Interviewer: An arginine stands out on a loop just past a strand of our target, a bacterial L-fuculose phosphate aldolase. The target's sequence is: MPHQDPRPALLSAIHRLVGMRLTPGTSGNLSVRGTWQDGSGHPDDGPRPGFYITPTGMAYEGLTVNDLPFVGLDGTVHGRRKPSSEWRLHRDLYVARPEAHAVLHAHSTAAVALACLRREIPPFHYMIARFGGDTVRCAPYATFGTQALSDGVVAAMTGRRGCLMANHGMAVIGDSLDQALDLGLELEVLCEQYARASLLGTPVRLSPQEMAEALAAFGDYGRQD

The starting design, an 83-residue minibinder, is: MEEELREELLEAYEEILRQAVEDGVTDLRGEAVLSLNVAKKTLTVKYENSKPYRVEISKELAEFIMENRSEAADRADEFARAQ

Backbone model:
Amino acid sequence: MPHQDPRPALLSAIHRLVGMRLTPGTSGNLSVRGTWQDGSGHPDDGPRPGFYITPTGMAYEGLTVNDLPFVGLDGTVHGRRKPSSEWRLHRDLYVARPEAHAVLHAHSTAAVALACLRREIPPFHYMIARFGGDTVRCAPYATFGTQALSDGVVAAMTGRRGCLMANHGMAVIGDSLDQALDLGLELEVLCEQYARASLLGTPVRLSPQEMAEALAAFGDYGRQD
Amino acid sequence: MEEELREELLEAYEEILRQAVEDGVTDLRGEAVLSLNVAKKTLTVKYENSKPYRVEISKELAEFIMENRSEAADRADEFARAQ
């Protein structure tokens, strides 16, 4: 199969991300799985798996495809711009999750609010099952841009499509750029709903059986165990 | 110290040109795409009209390019235009 350049799709998804409530007043980064090949024909320069990602320190509205760096899973960096400071968590999610095609990280308001409580989100709503299990976990606090933060995110994402990041934000993976953006919005909505329900009383949890049925209804995107 | 690294960067682009001349390419055009491998201390540069050319660099230059990617790319473009 010829390798299609995912950068136009990533650029379109970045514009959507800017237009979502996820980004006003917060910084996000978005990536898409891809392959780098420089056209040399040399055996050592064959297709290199990795991802294209948003650059650090640049306004997203004016980006062109040439501003989207590629990071190889082997640690190489290709292109004209420095990648997002959180590139490690993107890389490590792609390594840990071969099915992931896109990764989104955001500082959306409700997710950050719950992340500051350093608690997981319980099965208070059947849509929690979209994230692969009974809960959405909260990765422990670590300094932004570090390997320690990435390690915590990967662990929190085990068996899941999303997590909170203590005192920081959230991350999601998707099978496509569209799905990653949809899940990012859903996680933000769920965080707001959980916060509001908690202000009114103690949210009633779905039973393990009720959650198992919800997971089955979401099919291949849910847990099978 | 940064001035020494910028001189080393210029030397890397001069070596890229030398390789291109050996292939019969007399001018380098367009925006340069840089590929950096810090662990192997290599920089690969591709212009619109060339194949990619690779040069070995110091670890210090590799780290400088990693932190100053846009400057390194802009200087590659300026180098090509100055020919």
């Amino acid at each position: 199969m010829p390798h299609q350049d995912p950068r136009p799709a990533l650029l379109s998804a970045i514009h959507r991300l800017v237009g979502m409530r996820l980004t006003p007043g917060t910084s996000g980064n978005l990536s898409v799985r891809g392959t780098w090949q420089d056209g040399s024909g040399h055996p050592d320069d064959g297709p290199r798996p990795g991802f294209y990602i948003t650059p650090t320190g640049m306004a997203y509205e004016g980006l062109t495809v040439n501003d989207l760096p590629f990071v190889g899973l082997d640690g190489t960096v290709h292109g004209r711009r420095k990648p997002s400071s959180e590139w490690r968590l993107h890389r490590d999610l792609y390594v840990a999750r071969p099915e992931a095609h896109a990764v989104l990280h955001a500082h959306s308001t409700a997710a950050v609010a719950l992340a500051c409580l350093r608690r997981e989100i319980p099965p208070f709503h059947y849509m929690i099952a979209r994230f692969g299990g009974d809960t959405v976990r909260c990765a422990p606090y670590a300094t932004f841009g570090t390997q320690a933060l990435s390690d915590g995110v990967v662990a929190a994402m085990t068996g899941r499509r999303g997590c909170l990041m203590a005192n920081h934000g959230m991350a999601v993976i998707g099978d496509s750029l569209d799905q990653a953006l949809d899940l990012g919005l859903e996680l933000e909505v769920l965080c707001e709903q959980y916060a509001r329900a908690s202000l009114l009383g103690t949210p009633v949890r779905l039973s393990p059986q009720e959650m198992a049925e919800a997971l089955a209804a979401f099919g291949d995107y849910g847990r099978q165990d | 110290m940064e001035e020494e690294l910028r001189e080393e960067l210029l030397e890397a682009y001069e070596e890229i040109l030398r390789q291109a001349v050996e292939d019969g390419v007399t001018d380098l055009r367009g925006e340069a795409v840089l590929s950096l491998n810090v662990a192997k201390k290599t920089l690969t540069v591709k212009y619109e009209n060339s194949k990619p050319y690779r040069v070995e660099i110091s670890k210090e230059l590799a780290e400088f390019i990693m932190e100053n990617r846009s400057e390194a790319a802009d200087r590659a473009d300026e180098f090509a235009r100055a020919q």

How does it meet that arginine?

Designer: Every structure and binding outcome here is computed rather than measured. The arginine is target R80, and it forms salt bridges with binder E31, D74 and D77. Beside it, the binder's first strand pairs with the backbone of target V77 and G79, while its second and third helices reach the loop running through target K82.

Interviewer: Call the best design so far the reference. In the first trial, does A32V with E67D impair binding?

Designer: Yes, predicted binding is badly impaired. In a binder loop, A32 makes a backbone hydrogen bond to target R80, which valine only grazes. In the second helix, the shorter aspartate trades E67's salt bridge with target K82 for a backbone hydrogen bond. Binder E31 also loses its hydrogen bond to target N66. Either replacement could be responsible.

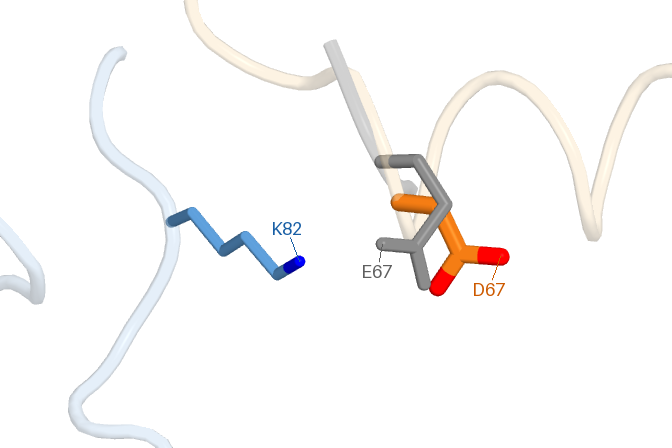
Binder E67D beside target K82, with the old side chain gray, the new one orange and the target blue. Throughout, dashed lines are the polar contacts of just the one model drawn; the description keeps to bonds found in a majority of the models.

Interviewer: Would E67Q alone bind better or worse than the reference?

Designer: Far worse, by prediction. Glutamine has about the reach of glutamate but no charge, and the salt bridge with target K82 dwindles to a faint contact. That suggests the charge pair matters in this design.

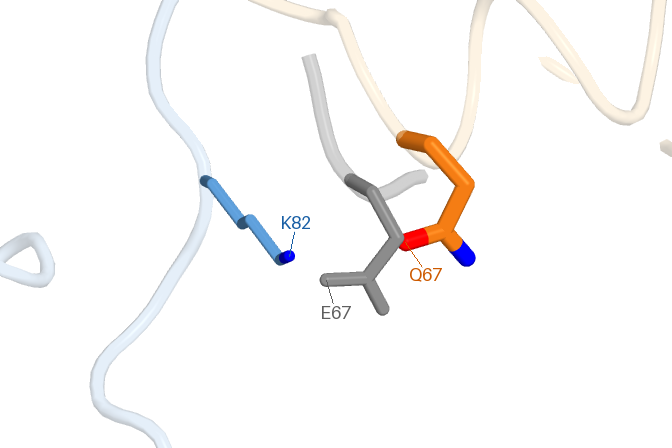
Binder E67Q with target K82.

Interviewer: Would A20M with M66F tighten or loosen the grip?

Designer: Tighten it, in the model, and this becomes the reference. Binder position 20, in the first helix, has no lasting target contact before or after. In the second helix, M66 only brushes target K82, whereas phenylalanine rests against target V77 and W87. An aromatic ring suits those nonpolar neighbours and plausibly explains the gain, though the two replacements are never separated.

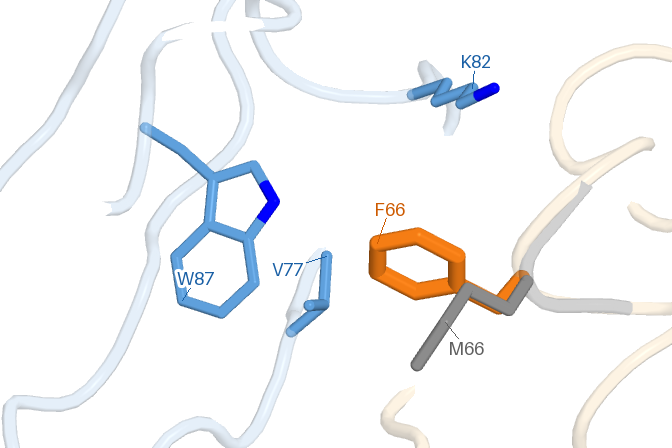
Binder M66F with target V77, K82 and W87.

Interviewer: With both carried forward, is L34E a gain-of-affinity replacement?

Designer: No, it sharply reduces expected affinity. L34, in the binder's first strand, pairs backbone to backbone with target G79, and with glutamate the binder has no reliable placement. Glutamate has the same backbone groups, so I infer that leucine's side chain helps hold the strand in position.

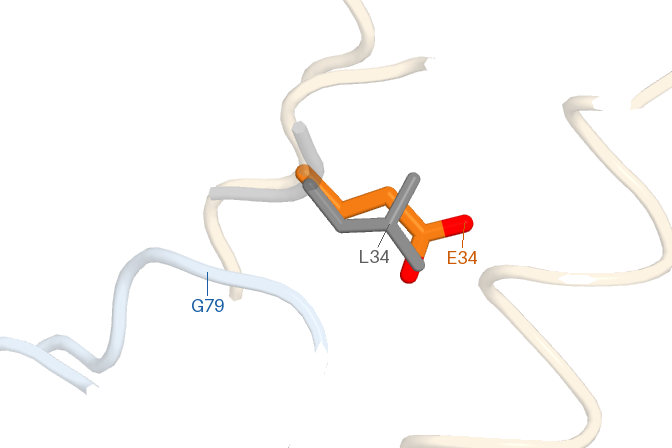
Binder L34E with target G79.

Interviewer: If K40Y and R54N were adopted, would they be worth keeping?

Designer: No, predicted binding declines steeply. Binder K40, in a loop, just grazes target D44, and R54, in the third strand, forms a salt bridge with target D45. Neither new residue keeps a steady contact. Removing two positive charges near an acidic loop is a plausible cost, but I can't apportion it.

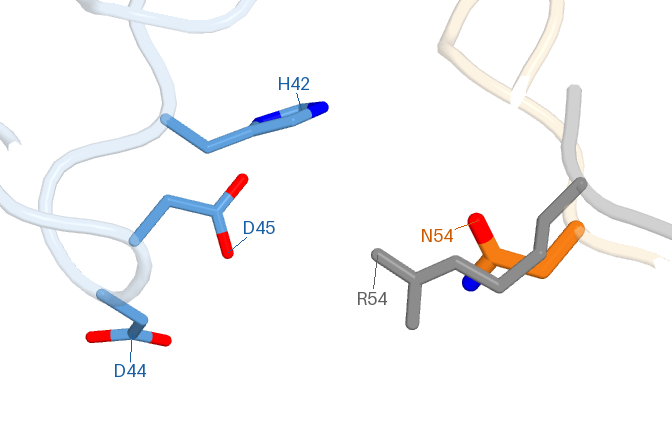
Binder R54N with target H42, D44 and D45.

Interviewer: Does the K40R variant bind more tightly than the reference?

Designer: No, computed binding is much weaker. Arginine turns the glancing contact with target D44 into a salt bridge, which looks favorable, but binder R54 now lies near the like charge of target R48. Repulsion may contribute, though the contacts don't readily explain so large a loss.

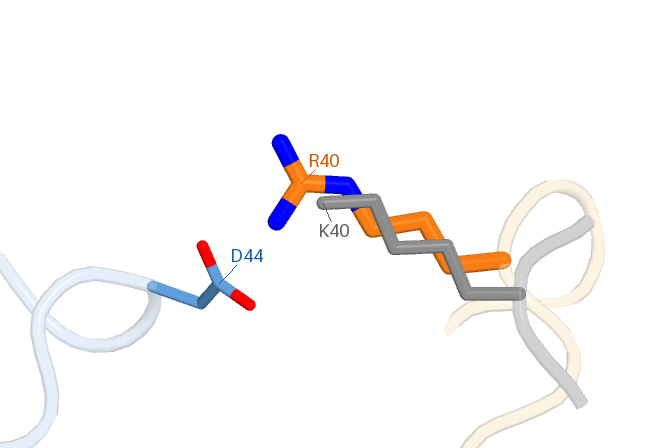
Binder K40R with target D44.

Interviewer: Does N37Y with P52Y impair binding?

Designer: Yes, severely, according to the prediction. In the binder's first strand, N37 lies against target T76, while its tyrosine replacement meets target D74 instead. Loop residue P52 touches target D38 and S40, and tyrosine there adds target W36 and H78. Binder R54 again approaches target R48. The bulky rings may disturb the fit, but the cause is unclear. Touching more of the target is no guarantee of improvement.

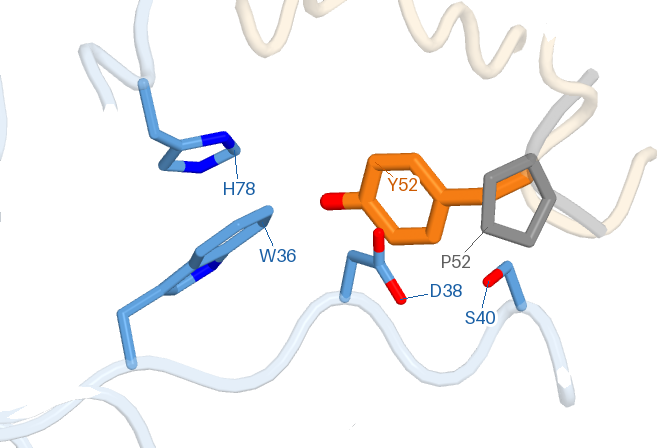
Binder P52Y with target W36, D38, S40 and H78.

Interviewer: Would F66Y with E67Q bind better or worse than the reference?

Designer: Neither; it is predicted to be about the same, so the reference stays. Tyrosine keeps the ring against target V77, swaps packing for a hydrogen bond at target W87, and adds contact with target K82 and P83. Glutamine hydrogen bonds to K82 in place of the salt bridge. Since E67Q alone is so costly in the starting design, these contacts may compensate, although the backgrounds differ.

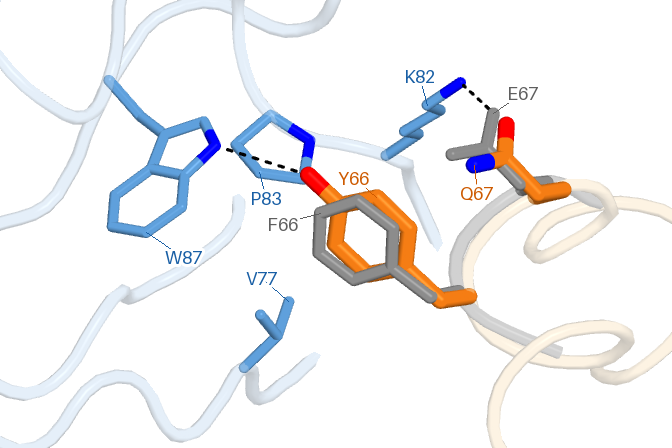
Binder F66Y and E67Q with target V77, K82, P83 and W87.

Interviewer: Would A32I tighten or loosen the grip?

Designer: Loosen it greatly, as modelled. Alanine's backbone hydrogen bond to target R80 gives way to a complex too uncertain to read. Isoleucine, like the valine tried earlier, branches close to the backbone, so this binder loop may need a small residue.

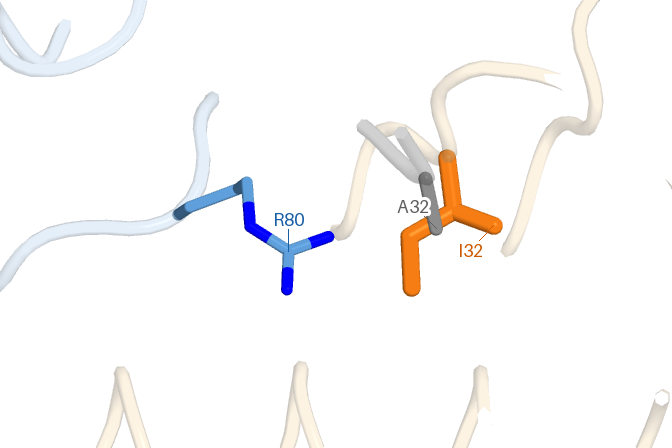
Binder A32I with target R80.

Interviewer: Do R54N and S70N together bring a gain in affinity?

Designer: No, they reduce predicted affinity by a wide margin. Binder N54 loses the salt bridge with target D45 and merely skims target S40 and G41, while binder P52 leaves target D38. In the third helix, S70's hydrogen bond to target R81 becomes packing, with a new hydrogen bond to the backbone of target K82. Both trials containing R54N fare poorly, which points toward the lost bridge without isolating it.

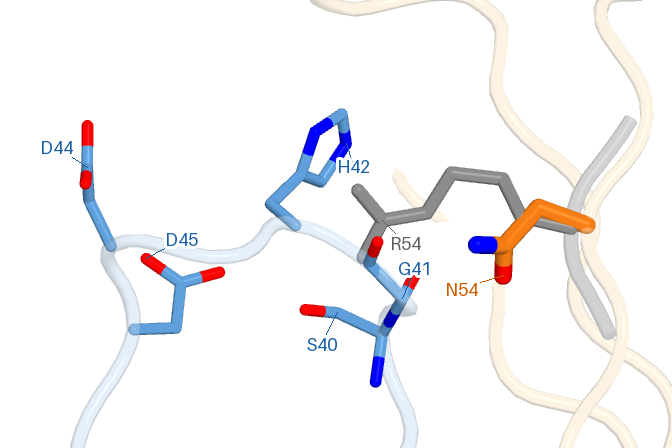
Binder R54N with target S40, G41, H42, D44 and D45.

Interviewer: Would L36Y be worth keeping for binding purposes?

Designer: No, binding is expected to fall a long way. Binder L36 pairs with the backbone of target V77, and the tyrosine variant cannot be placed with confidence. Perhaps the large ring upsets the packing around the first strand.

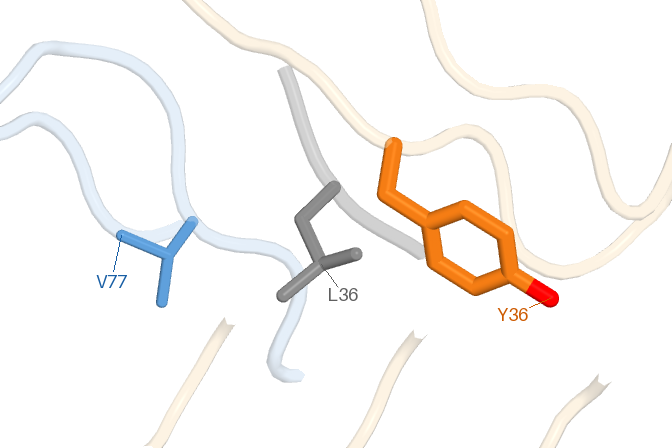
Binder L36Y with target V77.

Interviewer: Does L34W bind the target more tightly than the reference?

Designer: No, modelled binding is far weaker. Where leucine pairs with target G79, tryptophan leaves no dependable bound arrangement. Both a charged residue and a large aromatic one do poorly here, so the position seems to need leucine's size and shape as well as its nonpolar character.

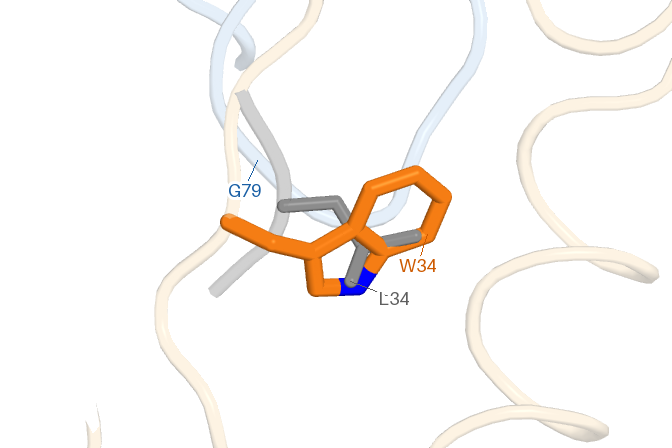
Binder L34W with target G79.

Interviewer: Does E31R impair binding?

Designer: Yes, predicted binding is impaired, though less drastically. This binder loop residue still lies against target R80, but the salt bridge becomes two neighbouring positive charges. Exchanging attraction for repulsion is the likely cost.

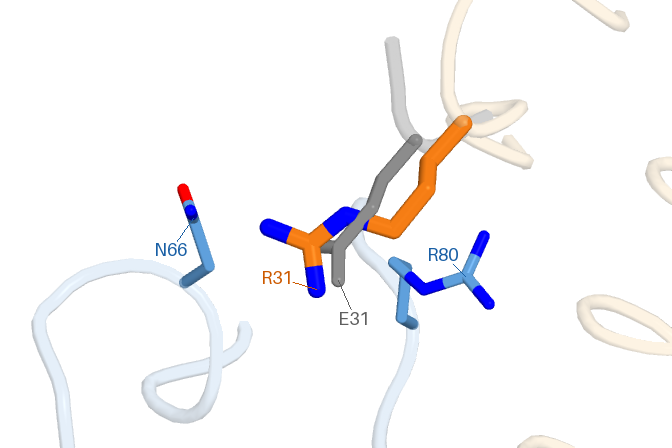
Binder E31R with target N66 and R80.

Interviewer: Would R69F bind better or worse than the reference?

Designer: Far better, by prediction, and it becomes the reference. In the binder's third helix, R69 hydrogen bonds to the backbone of target V77 and G79 and lies against V77, R80, R81 and K82. Phenylalanine gives up those bonds but fits along the whole target stretch from V77 to K82. Binder E67 gains a backbone hydrogen bond with target K82. Binder S70 trades its hydrogen bond to target R81 for packing and bonds to K82's backbone. My inference is that a neutral ring covers this surface well while removing a positive charge from beside three others.

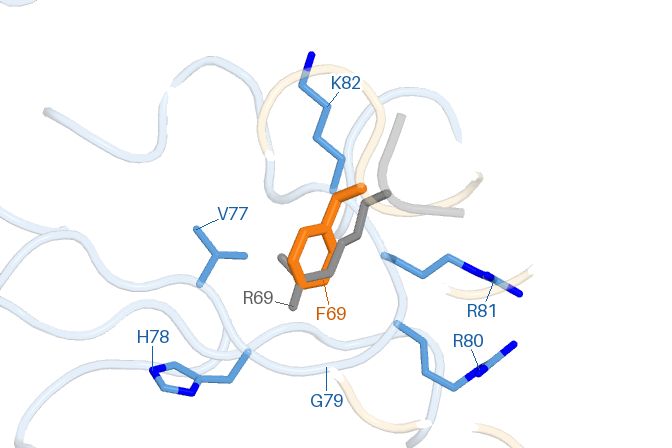
Binder R69F with target V77, H78, G79, R80, R81 and K82.

Interviewer: With R69F carried forward, would E31K plus L36R tighten or loosen the grip?

Designer: Loosen it considerably, in the prediction. Binder K31 puts a like charge against target R80 where the salt bridge was. Binder R36 keeps the backbone pairing with target V77 and adds packing there, but its neighbours change partners. Binder V33 leaves target W36 for H78 and G79, L34 gains a backbone hydrogen bond with target H78, and N37 leaves target T76. Binder E67 also loses its backbone bond with target K82. Repulsion and a shifted strand could both contribute.

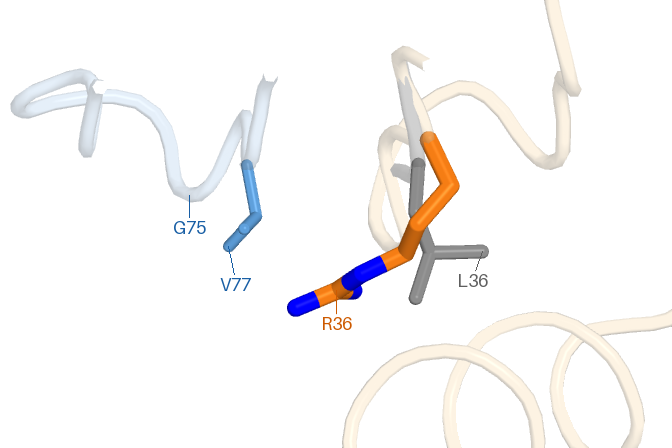
Binder L36R with target G75 and V77.

Interviewer: Is E31K with A73E a gain-of-affinity pair?

Designer: No, computed affinity drops heavily. In the reference, binder E31 and the third helix's A73 both lie against target R80, and the variant yields no trustworthy structure. Lysine removes a partner for that arginine, and glutamate may be too large for alanine's place despite its complementary charge. There are no new contacts to check that against.

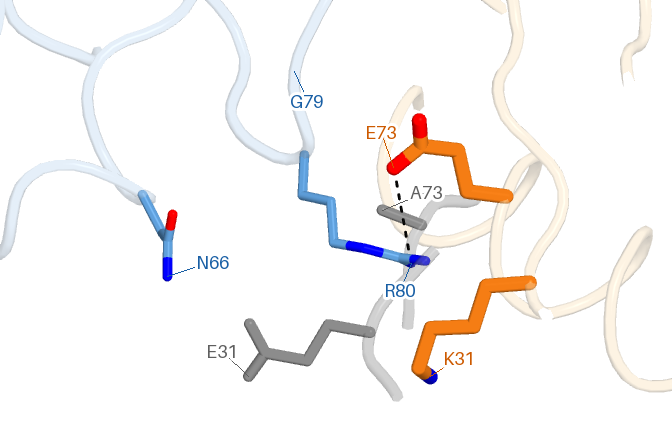
Binder A73E and E31K with target N66, G79 and R80.

Interviewer: Which design is best overall?

Designer: The one carrying A20M, M66F and R69F, which is predicted to bind far better than the start and has a confidently modelled interface. Its sequence is: MEEELREELLEAYEEILRQMVEDGVTDLRGEAVLSLNVAKKTLTVKYENSKPYRVEISKELAEFIFENFSEAADRADEFARAQ

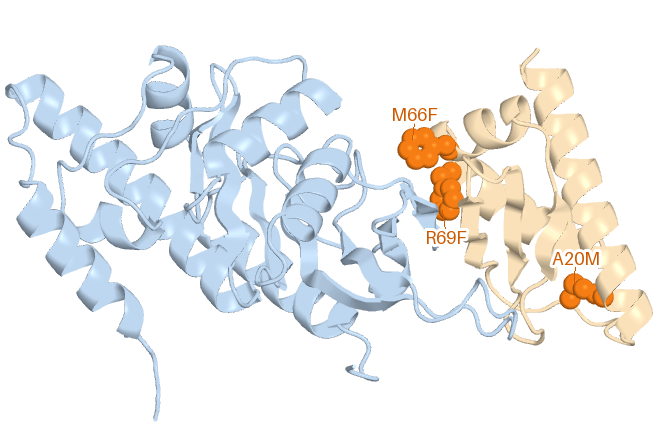
The whole final complex, with the target pale blue, the binder pale orange and the side chains that differ from the start as orange spheres.

Interviewer: What does this target want from a binder?

Designer: The predictions favor a strand paired with target V77 and G79, with leucines at binder positions 34 and 36 and a small alanine at 32. They favor aromatic rings nearby, most clearly phenylalanine at 69 along the target's basic loop, and probably a ring at 66 against target V77 and W87.

Around these they favor matched charges: binder E31 for target R80, E67 for target K82 and, less certainly, R54 for target D45. Binder D74 and D77 also bridge to R80, and D74 to target R81 in the final design, though neither is varied.

They disfavor positive charge at binder position 31, branched side chains at 32, and bulky or charged replacements for the strand's leucines. Even a new salt bridge, as with K40R, can accompany weaker predicted binding, so each added contact has to be judged with the rest of the interface.